Fitting an antibody to HNT1 from Hepatospora eriocheir

Look first at an arginine, flanked by an aspartate and a tyrosine in a loop of our target, HNT1 from Hepatospora eriocheir. Beside it lies a patch of hydrophobic side chains, bordered by charged ones. Our binder is an antibody Fv, and every structure and binding outcome you will meet is a computer prediction, with nothing measured.

Here is the target: MKQSCIFCDILKDNKNIIYQTDKVFVLFDRYPRSNSHFLIIPKEHSPHLTIVKDNDLSETILLAKRIAQFLGMNSYNICQNNVFGQIINHFHLHLIEANESGNVLSEEKDLDQNEYEKIVKEKTLLFRDLY

And here is the starting Fv: VH: EVQLVQSGAEVKKPGASVKVSCKASGYTLKDEYMYWVRQAPGQGLEWIGEIYVYFYYTNFNEKFKSRATLTVDTSTSTAYLELSSLRSEDTAVYYCARSSDEDYWGQGTLVTVSS VL: DIQMTQSPSSLSASVGDRVTITCKASQNIEKYLAWFQQKPGKAPKGLIRSADKLESGVPSRFSGSGSGTDFTLTISSLQPEDFATYYCQQKYDRTTTFGQGTKVEIK

The two are predicted to dock like this:
């Protein structure tokens, strides 16, 4: 299929996006490692770190910083995979809070469809106040 | 080996709903699109919609959008198409298909809608 | 939606004949076109992907060509098992569409 990138497809249809800027959008990971596991994604499709435009990269990391501040995260990780460990070939950051629900090393939780959609709605409302 | 095994034939009355299952094996269901197609007797193929399981992302043919629902039970690797408010023109064989470099199709499920 | 028009709608041929089926798209779809074979009572089976790439296990007598709006499926020497209906499908956008089909019958 032409444009067979799920992140590009989600962006085109504007579905389940919890927050976005001109250059970046945010999803909740469907297989979260804690109750605060976000994907921060440049809108322009670039597969890996070395190809991402500098301005897109800067806005992506700065949005991750703002989310961590907004949610009061004290312990967290930012992870980004290039080829190894990368299932979706579209550059994205994982922002994973370490708390009682889990951390970056925890097993993924397999959210069912109702759970995922509920979380997306809740985070969307919460993130209206991000700035 | 990729396999898509669908539920058996169904007979429904107009106004009812039908839920067709499609059990997947031999690949990682969560990382791909699955789409649904139907074929009325003696007719061609008509795309209904698709789901990308990882994010529960769905997209539908506008013709079916108000009546079709796509879901997945990941614990059983089973996808479902539910079609409501059935009419006689919904009589068709319904197929699930995996979209990848090579397409794989379920065996089909005949749904007959008659009074 | 991208309209896919096949021709002919049916044809009669003998074993050993060369068969040509065409598919026209209502807009440029580059090479995002697939061909499928369907026998009565069976699910469609993929033959050609990306306009001209043979799928695994498909005999070399099948070939595809074209790009843009005009595409061709060719069976170089028809065999008894090739009597079926053939469909093209555009995979250019997510709202994928199919041709009406071409029934290949024994003469």
């Amino acid at each position: 299929m032409k444009q067979s990138c799920i992140f590009c497809d989600i962006l085109k249809d504007n579905k389940n996006i919890i927050y976005q800027t001109d250059k970046v959008f945010v999803l909740f990971d469907r297989y979260p490692r804690s109750n605060s596991h976000f994907l921060i994604i440049p809108k322009e499709h670039s597969p890996h770190l070395t190809i991402v435009k500098d301005n897109d990269l800067s806005e992506t990391i700065l949005l991750a910083k703002r989310i961590a501040q907004f949610l009061g995260m004290n312990s967290y990780n930012i992870c980004q995979n290039n080829v190894f460990g990368q299932i979706i070939n579209h550059f994205h950051l994982h922002l994973i809070e370490a708390n009682e629900s889990g951390n970056v090393l925890s097993e993924e939780k397999d959210l069912d469809q109702n759970e995922y959609e509920k979380i997306v709605k809740e985070k969307t409302l919460l993130f209206r106040d991000l700035y | 080996e990729v396999q898509l095994v669908q539920s058996g034939a169904e007979v429904k009355k107009p106004g009812a709903s039908v839920k067709v299952s499609c059990k997947a094996s031999g690949y990682t269901l969560k990382d791909e699109y699955m789409y649904w197609v139907r074929q009325a007797p003696g007719q061609g193929l008509e795309w209904i919609g698709e789901i990308y399981v990882y994010f529960y992302y769905t997209n539908f043919n506008e013709k079916f959008k108000s009546r079709a629902t796509l879901t997945v039970d990941t614990s059983t690797s089973t996808a479902y198409l539910e079609l409501s408010s059935l009419r006689s023109e919904d009589t068709a064989v319904y197929y699930c298909a995996r979209s990848s470099d090579e397409d794989y199709w379920g065996q089909g499920t005949l749904v007959t809608v008659s009074s | 939606d991208i309209q896919m028009t096949q021709s002919p709608s049916s044809l009669s041929a003998s074993v050993g004949d060369r068969v040509t089926i065409t598919c026209k798209a209502s807009q440029n779809i580059e090479k995002y076109l697939a061909w499928f074979q369907q026998k009565p009572g069976k699910a469609p089976k993929g033959l050609i992907r990306s306009a001209d790439k043979l799928e695994s296990g498909v005999p070399s007598r099948f070939s595809g060509s074209g790009s843009g709006t005009d595409f061709t499926l060719t069976i170089s020497s028809l065999q008894p098992e090739d009597f079926a209906t053939y469909y093209c499908q555009q995979k250019y956008d997510r709202t994928t569409t199919f041709g009406q089909g071409t029934k290949v019958e024994i003469k």

H: and L: mark the antibody's heavy and light chains, and residues without a prefix belong to the target. Numbering runs sequentially along each chain.

Design 1. We begin with H:F55R, in CDR-H2, where the phenylalanine rests against I6, F7, I10, L27 and L39. With this mutation, the Fv is predicted to bind far more loosely than the starting design. The model cannot place it reliably, so we have no new contacts to read. Still, those neighbours are all hydrophobic, and burying a charge among them is probably costly.

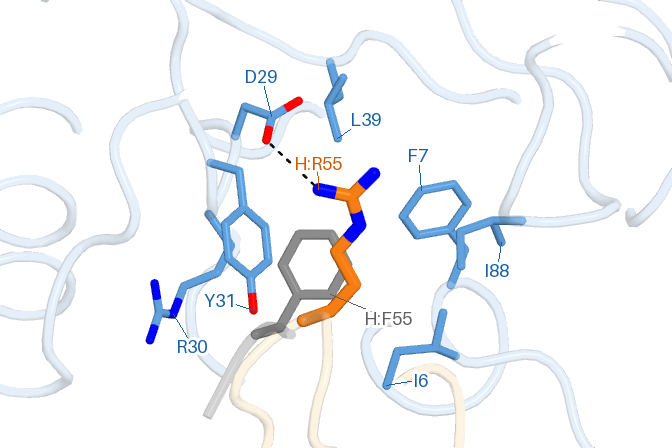
H:F55R near target I6, F7 and L39, with the old side chain gray, the new one orange and the target's residues blue. Throughout, dashed lines are the polar contacts of just the one model drawn; a bond that most other predictions lack is treated as absent in the text.

Design 2. Next comes H:Y52N, in the same loop, at a tyrosine that leans on I6. Swapping it in is expected to leave a weaker binder than the start. The asparagine still reaches I6, but H:Y54 rearranges, gaining contacts with R30, I87 and I88 while losing its hydrogen bond to D29. The larger ring may both cover I6 better and brace the loop.

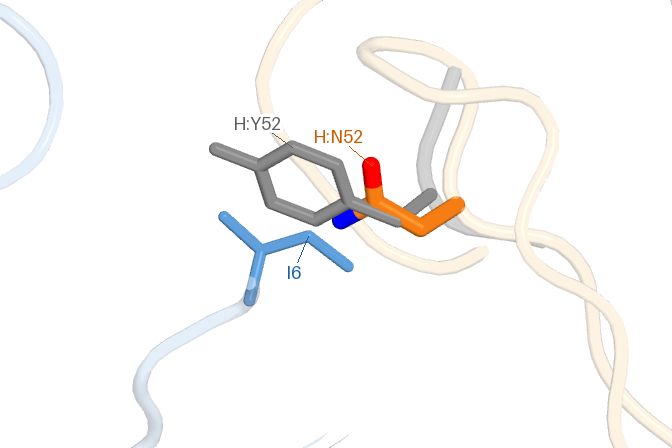
H:Y52N beside target I6.

Design 3. Now consider H:Y56S/L:E30Y/L:K91M/L:Y92D. H:Y56 lies against R30, D112, Q113 and Y116, hydrogen bonding to R30 and the backbone of L111 and Q113. The three light-chain residues all engage K2, L:E30 through a salt bridge. The modelled interaction loses strength against the starting design. The binder shifts, and the serine keeps only R30 and Y116. L:M91 settles against M1, K2 and Q3, while L:Y30 and L:D92 find no lasting partner. Lost aromatic surface is a plausible cause, though we cannot single out one mutation.

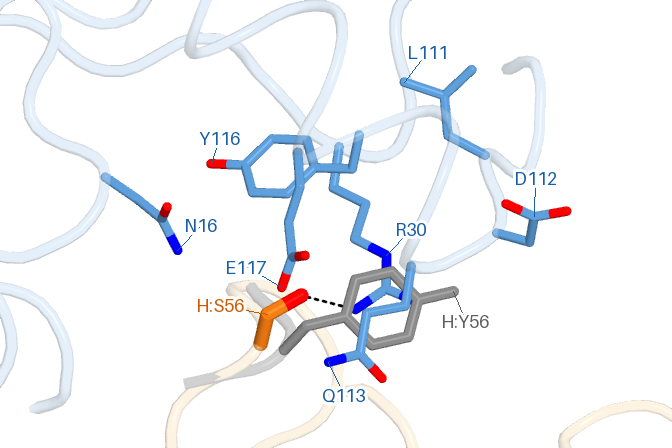
H:Y56S with target R30, D112, Q113 and Y116.

Design 4. L:R94Y changes a CDR-L3 arginine that only grazes M1 and D9. We get a prediction of about the same binding as the start, and the arginine stays. The tyrosine rests on K12, while L:Y32 lets go of M1. In this setting, we seem to have traded one marginal contact for another.

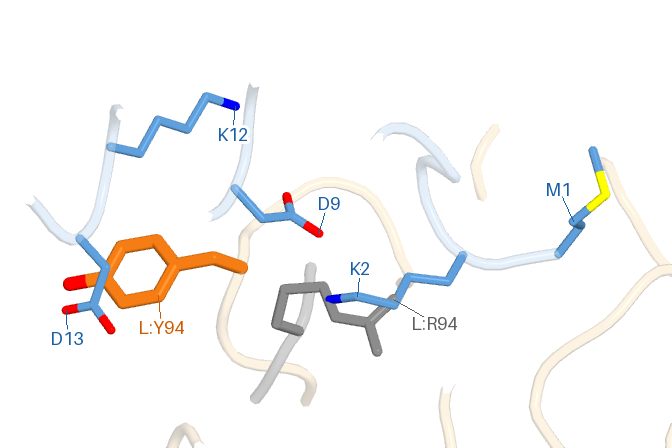
L:R94Y near target M1, D9 and K12.

Design 5. Take H:Y54K/H:Y56W/H:T58Y/L:T96D. H:Y54 hydrogen bonds to D29 and lies along R30 and Y31, while H:Y56 sits between R30 and Y116. The backbone of H:T58 bonds to K15, and L:T96 brushes M1. Together these mutations leave a much weaker predicted binder than the start. No dependable bound structure emerges. A lysine beside R30 may be repelled, and tryptophan may crowd its slot, but neither is tested alone.

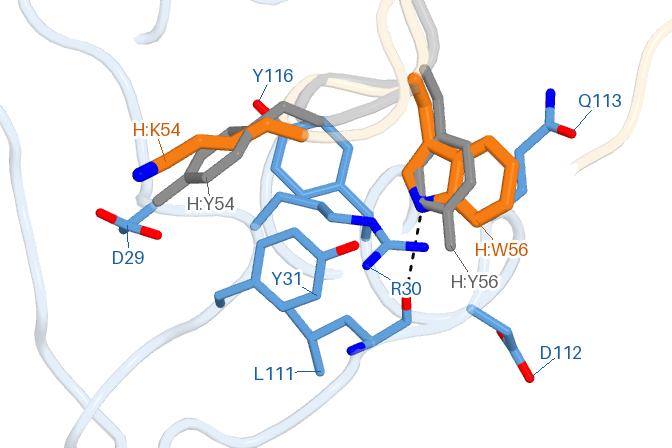
H:Y56W and H:Y54K around target D29, R30, Y31 and Y116.

Design 6. H:Y56V/H:Y57I/H:T58S alters three consecutive residues. We know the partners of H:Y56 and H:T58; between them, H:Y57 covers I6, D9, I10, D13 and K15, with a hydrogen bond to D13. The computed interaction loses a great deal of strength against the start, and its geometry is uncertain. Valine and isoleucine are hydrophobic, but these short, branched side chains probably cannot span the surface that the rings cover.

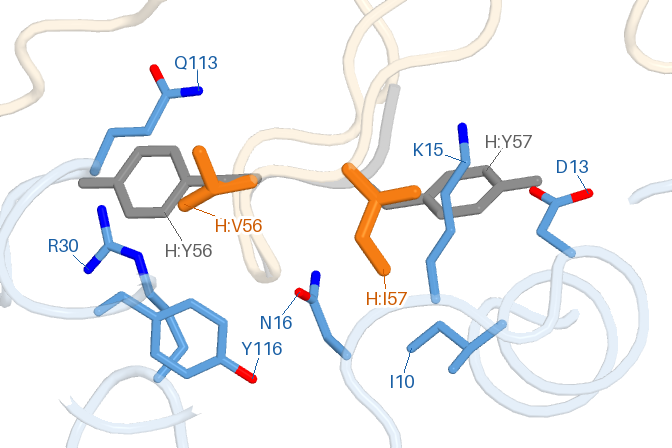
H:Y56V and H:Y57I near target I10, D13, R30 and Y116.

Design 7. We move to CDR-H1 for H:D31Y, where the aspartate touches I87. This Fv is predicted to bind more tightly, and it becomes the best design so far. The tyrosine touches that same isoleucine, so no new partner explains the gain. A neutral side chain may simply be easier than a carboxylate to shield from water against a hydrophobic neighbour.

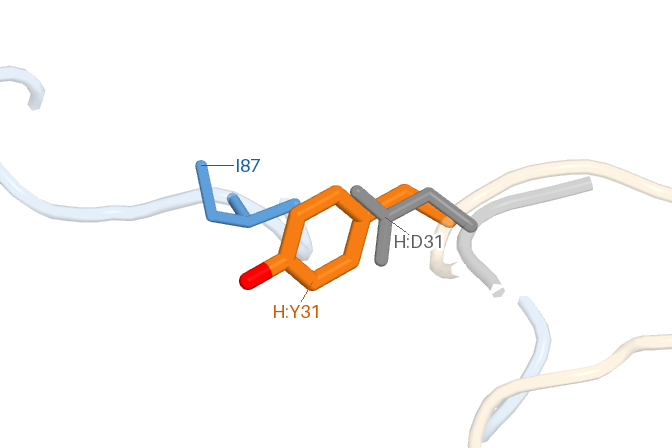
H:D31Y beside target I87.

Design 8. On that background we try H:Y33A/L:K91S/L:Y92W. H:Y33 hydrogen bonds to D9, L:K91 touches M1 and pairs its backbone with that of K2, and L:Y92 rests on K2 and hydrogen bonds to it. Swapping these in should, by the model, give a weaker binder than design 7. The antibody shifts: the alanine loses contact, the serine meets K2 and the Q3 backbone, and the tryptophan only skims K12. Hydrogen bonds to K15 and D110 disappear too, which suggests that the disturbance spreads across the interface.

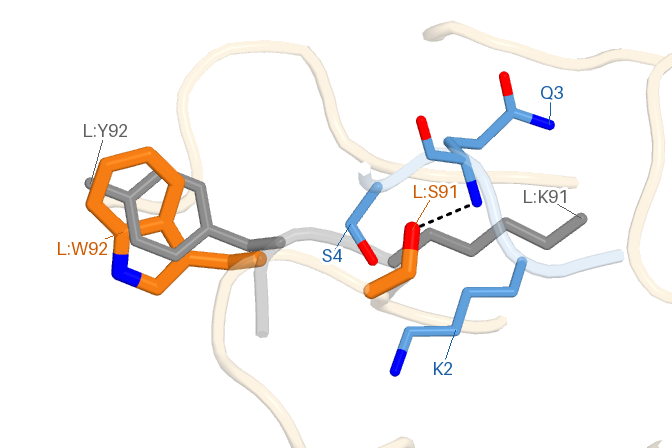
L:K91S and L:Y92W near target K2, Q3 and S4, with the old binder laid onto the new pose.

Design 9. L:Y92F removes just the hydroxyl from the tyrosine that lies on K2 and hydrogen bonds to it. The predicted interaction keeps roughly the strength of design 7, which remains our reference. The ring stays on K2 without the hydrogen bond. That bond seems to be worth little, perhaps because water can satisfy the lysine just as well.

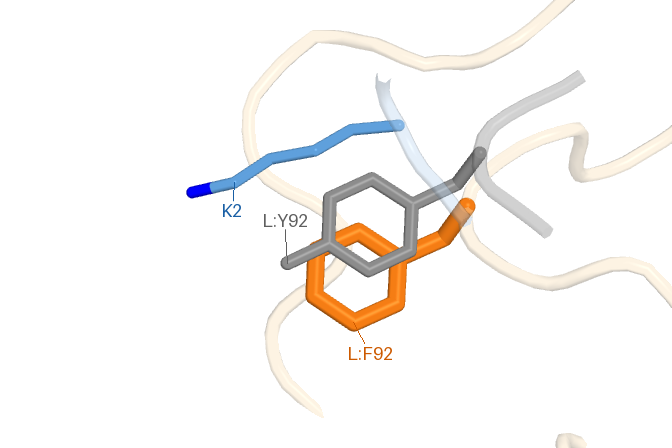
L:Y92F beside target K2.

Design 10. Our next set is H:Y31L/H:Y54F/H:T58R/L:R94K. H:Y31 touches I87, H:Y54 bonds to D29 and lies along R30 and Y31, H:T58 meets K15, and L:R94 is only in glancing contact with M1, S4 and D9. Predicted binding is far looser than for design 7, with no trustworthy arrangement to inspect. Phenylalanine cannot make the tyrosine's hydroxyl bond to D29, and an arginine near K15 could be repelled. Either might contribute.

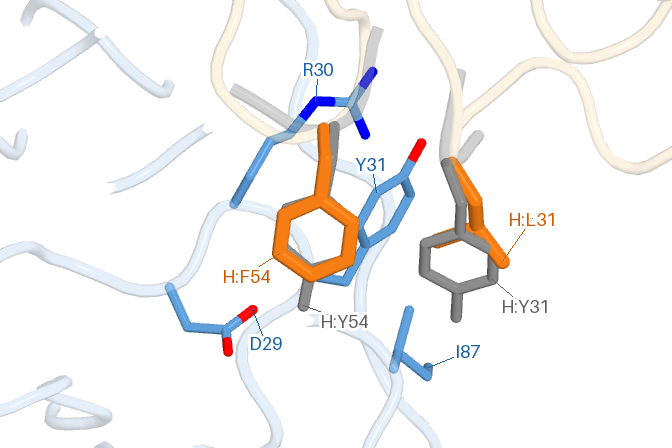
H:Y54F and H:Y31L near target D29, R30, Y31 and I87.

Design 11. Now we make H:K30R/H:Y56F/H:Y57F. H:K30 rests on Y31 and forms a salt bridge with E108. Besides their packing, H:Y56 hydrogen bonds to R30 and the L111 backbone, and H:Y57 to D13. These swaps leave a stronger predicted binder, and we carry all three forward. The arginine keeps the lysine's partners, and both phenylalanines keep their packing without the hydrogen bonds. Elsewhere, H:E50 gains a salt bridge with K2 and the H:Y54 backbone bonds to R30, while H:Y33 trades D9 for K2. The rings appear to matter more than their hydroxyls, although the credit belongs to the whole set.

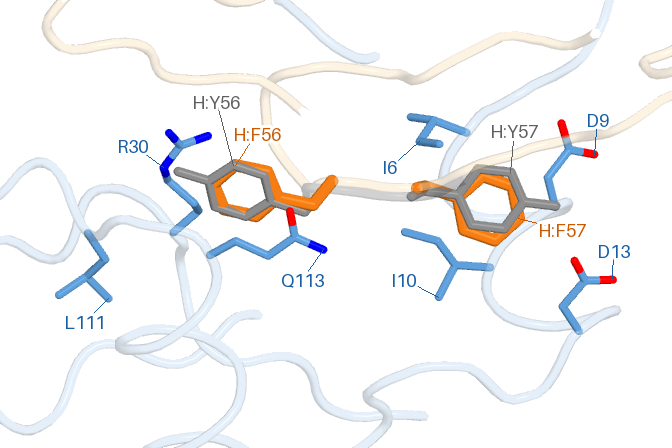
H:Y56F and H:Y57F among target I6, I10, D13, R30 and Q113.

Design 12. H:Y33H/H:Y54R/H:F55N replaces the ring on K2, the ring along D29, R30 and Y31, and the ring against F7, I10, L27 and L39. The modelled interaction falls far below that of design 11. We get no credible docking. As in design 1, a polar group is offered to the hydrophobic patch, and this time a positive charge also lands beside R30; both are likely liabilities.

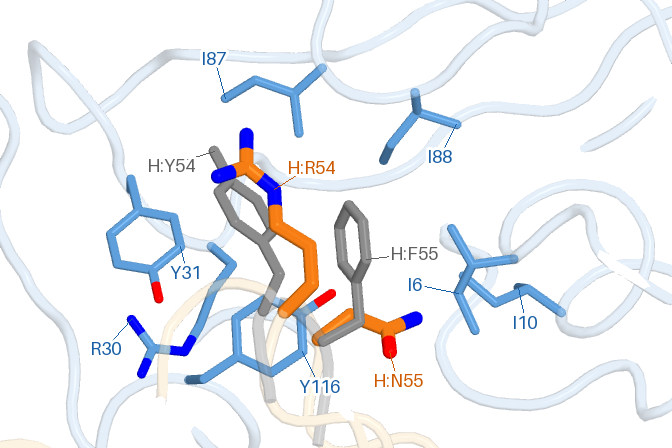
H:F55N and H:Y54R near target I6, I10, R30 and Y31.

Design 13. Consider H:Y31N/H:S100D/L:K91L/L:T95V. H:Y31 touches I87, and H:S100, in CDR-H3, just brushes M1. L:K91 lies on M1 and now pairs its backbone with Q3, while L:T95 has no regular partner. The Fv is predicted to bind more tightly than design 11, so this is the best design so far. The asparagine keeps I87, showing that a ring is not required there. The leucine packs on K2 and preserves the backbone bond, while the aspartate and valine make no persistent contact. Removing a positive charge near K2 may help, but the contacts do not settle the cause.

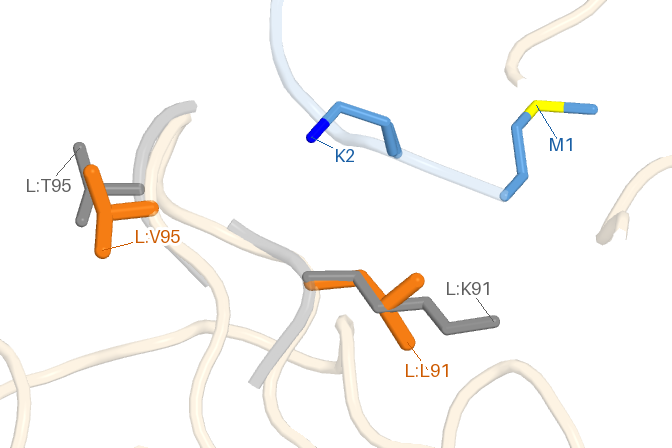
L:K91L and L:T95V with target M1 and K2.

Design 14. Here we have H:R30H/H:F56Q/L:Y32H/L:R94H. H:R30 engages Y31 and E108, H:F56 packs between R30 and Y116, and L:Y32 covers K2 and Q3. L:R94 by now forms salt bridges with D9 and D13, and its backbone bonds to K2. Swapping in this set is expected to leave a far weaker binder than design 13. The model offers no convincing placement. Histidine is shorter than arginine and mostly uncharged, so the salt bridges probably go, along with the ring at H:56.

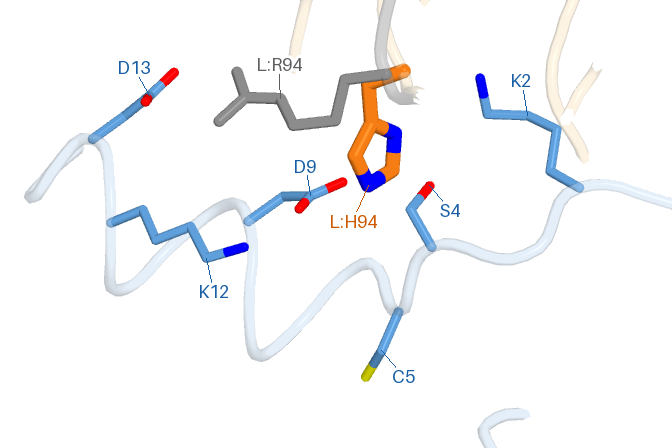
L:R94H near target K2, D9 and D13, with the variant laid onto the earlier design's pose.

Design 15. L:R94L changes only the arginine that reaches D9, D13 and K2. The predicted interaction loses much of its strength against design 13. Leucine packs on D9 and K12 but cannot form salt bridges, and H:E50 and L:Y32 lose their packing on K2. Recall that tyrosine was tolerated here in design 4, when the arginine hardly touched the target. Its charge seems to matter once it is paired with those aspartates.

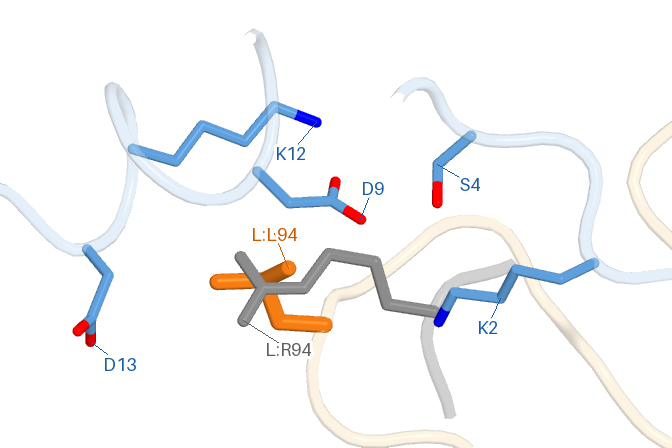
L:R94L near target D9, K12 and D13.

The overall best is design 13, with a confidently modelled interface and far stronger predicted binding than the start. It carries H:K30R/H:D31N/H:Y56F/H:Y57F/H:S100D/L:K91L/L:T95V.

Its sequence is: VH: EVQLVQSGAEVKKPGASVKVSCKASGYTLRNEYMYWVRQAPGQGLEWIGEIYVYFFFTNFNEKFKSRATLTVDTSTSTAYLELSSLRSEDTAVYYCARSDDEDYWGQGTLVTVSS VL: DIQMTQSPSSLSASVGDRVTITCKASQNIEKYLAWFQQKPGKAPKGLIRSADKLESGVPSRFSGSGSGTDFTLTISSLQPEDFATYYCQQLYDRVTTFGQGTKVEIK

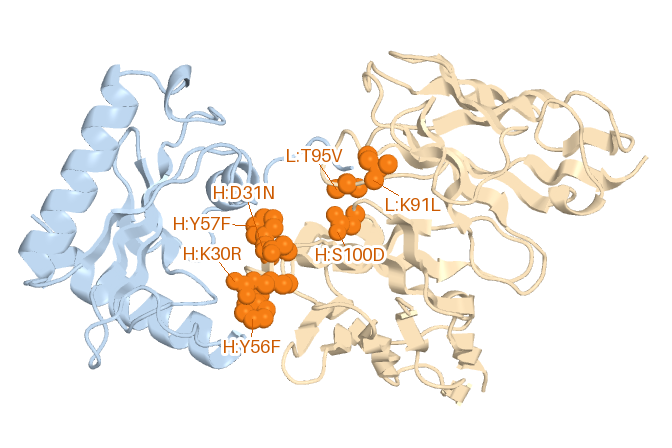
The whole final complex, with the target pale blue, the binder pale orange and side chains that differ from the start as orange spheres.

So what does this target want? The predictions favor an aromatic CDR-H2: tyrosine at H:52 on I6, tyrosine at H:54 along D29, R30 and Y31, and phenylalanine at H:55 against F7, I10, L27 and L39. They also favor rings at H:56, between R30 and Y116, and at H:57, over I6 and I10, with no need for hydroxyls on either. The support is most direct at H:52 and H:55, which were changed alone.

Around that core, the preferred design has a neutral residue at H:31 against I87, leucine at L:91 by K2, and complementary charges: H:R30 for E108, H:E50 for K2, and especially L:R94 for D9 and D13. The predictions argue against putting charge into the hydrophobic patch, shrinking the CDR-H2 rings, or removing the arginine at L:94 once its salt bridges have formed.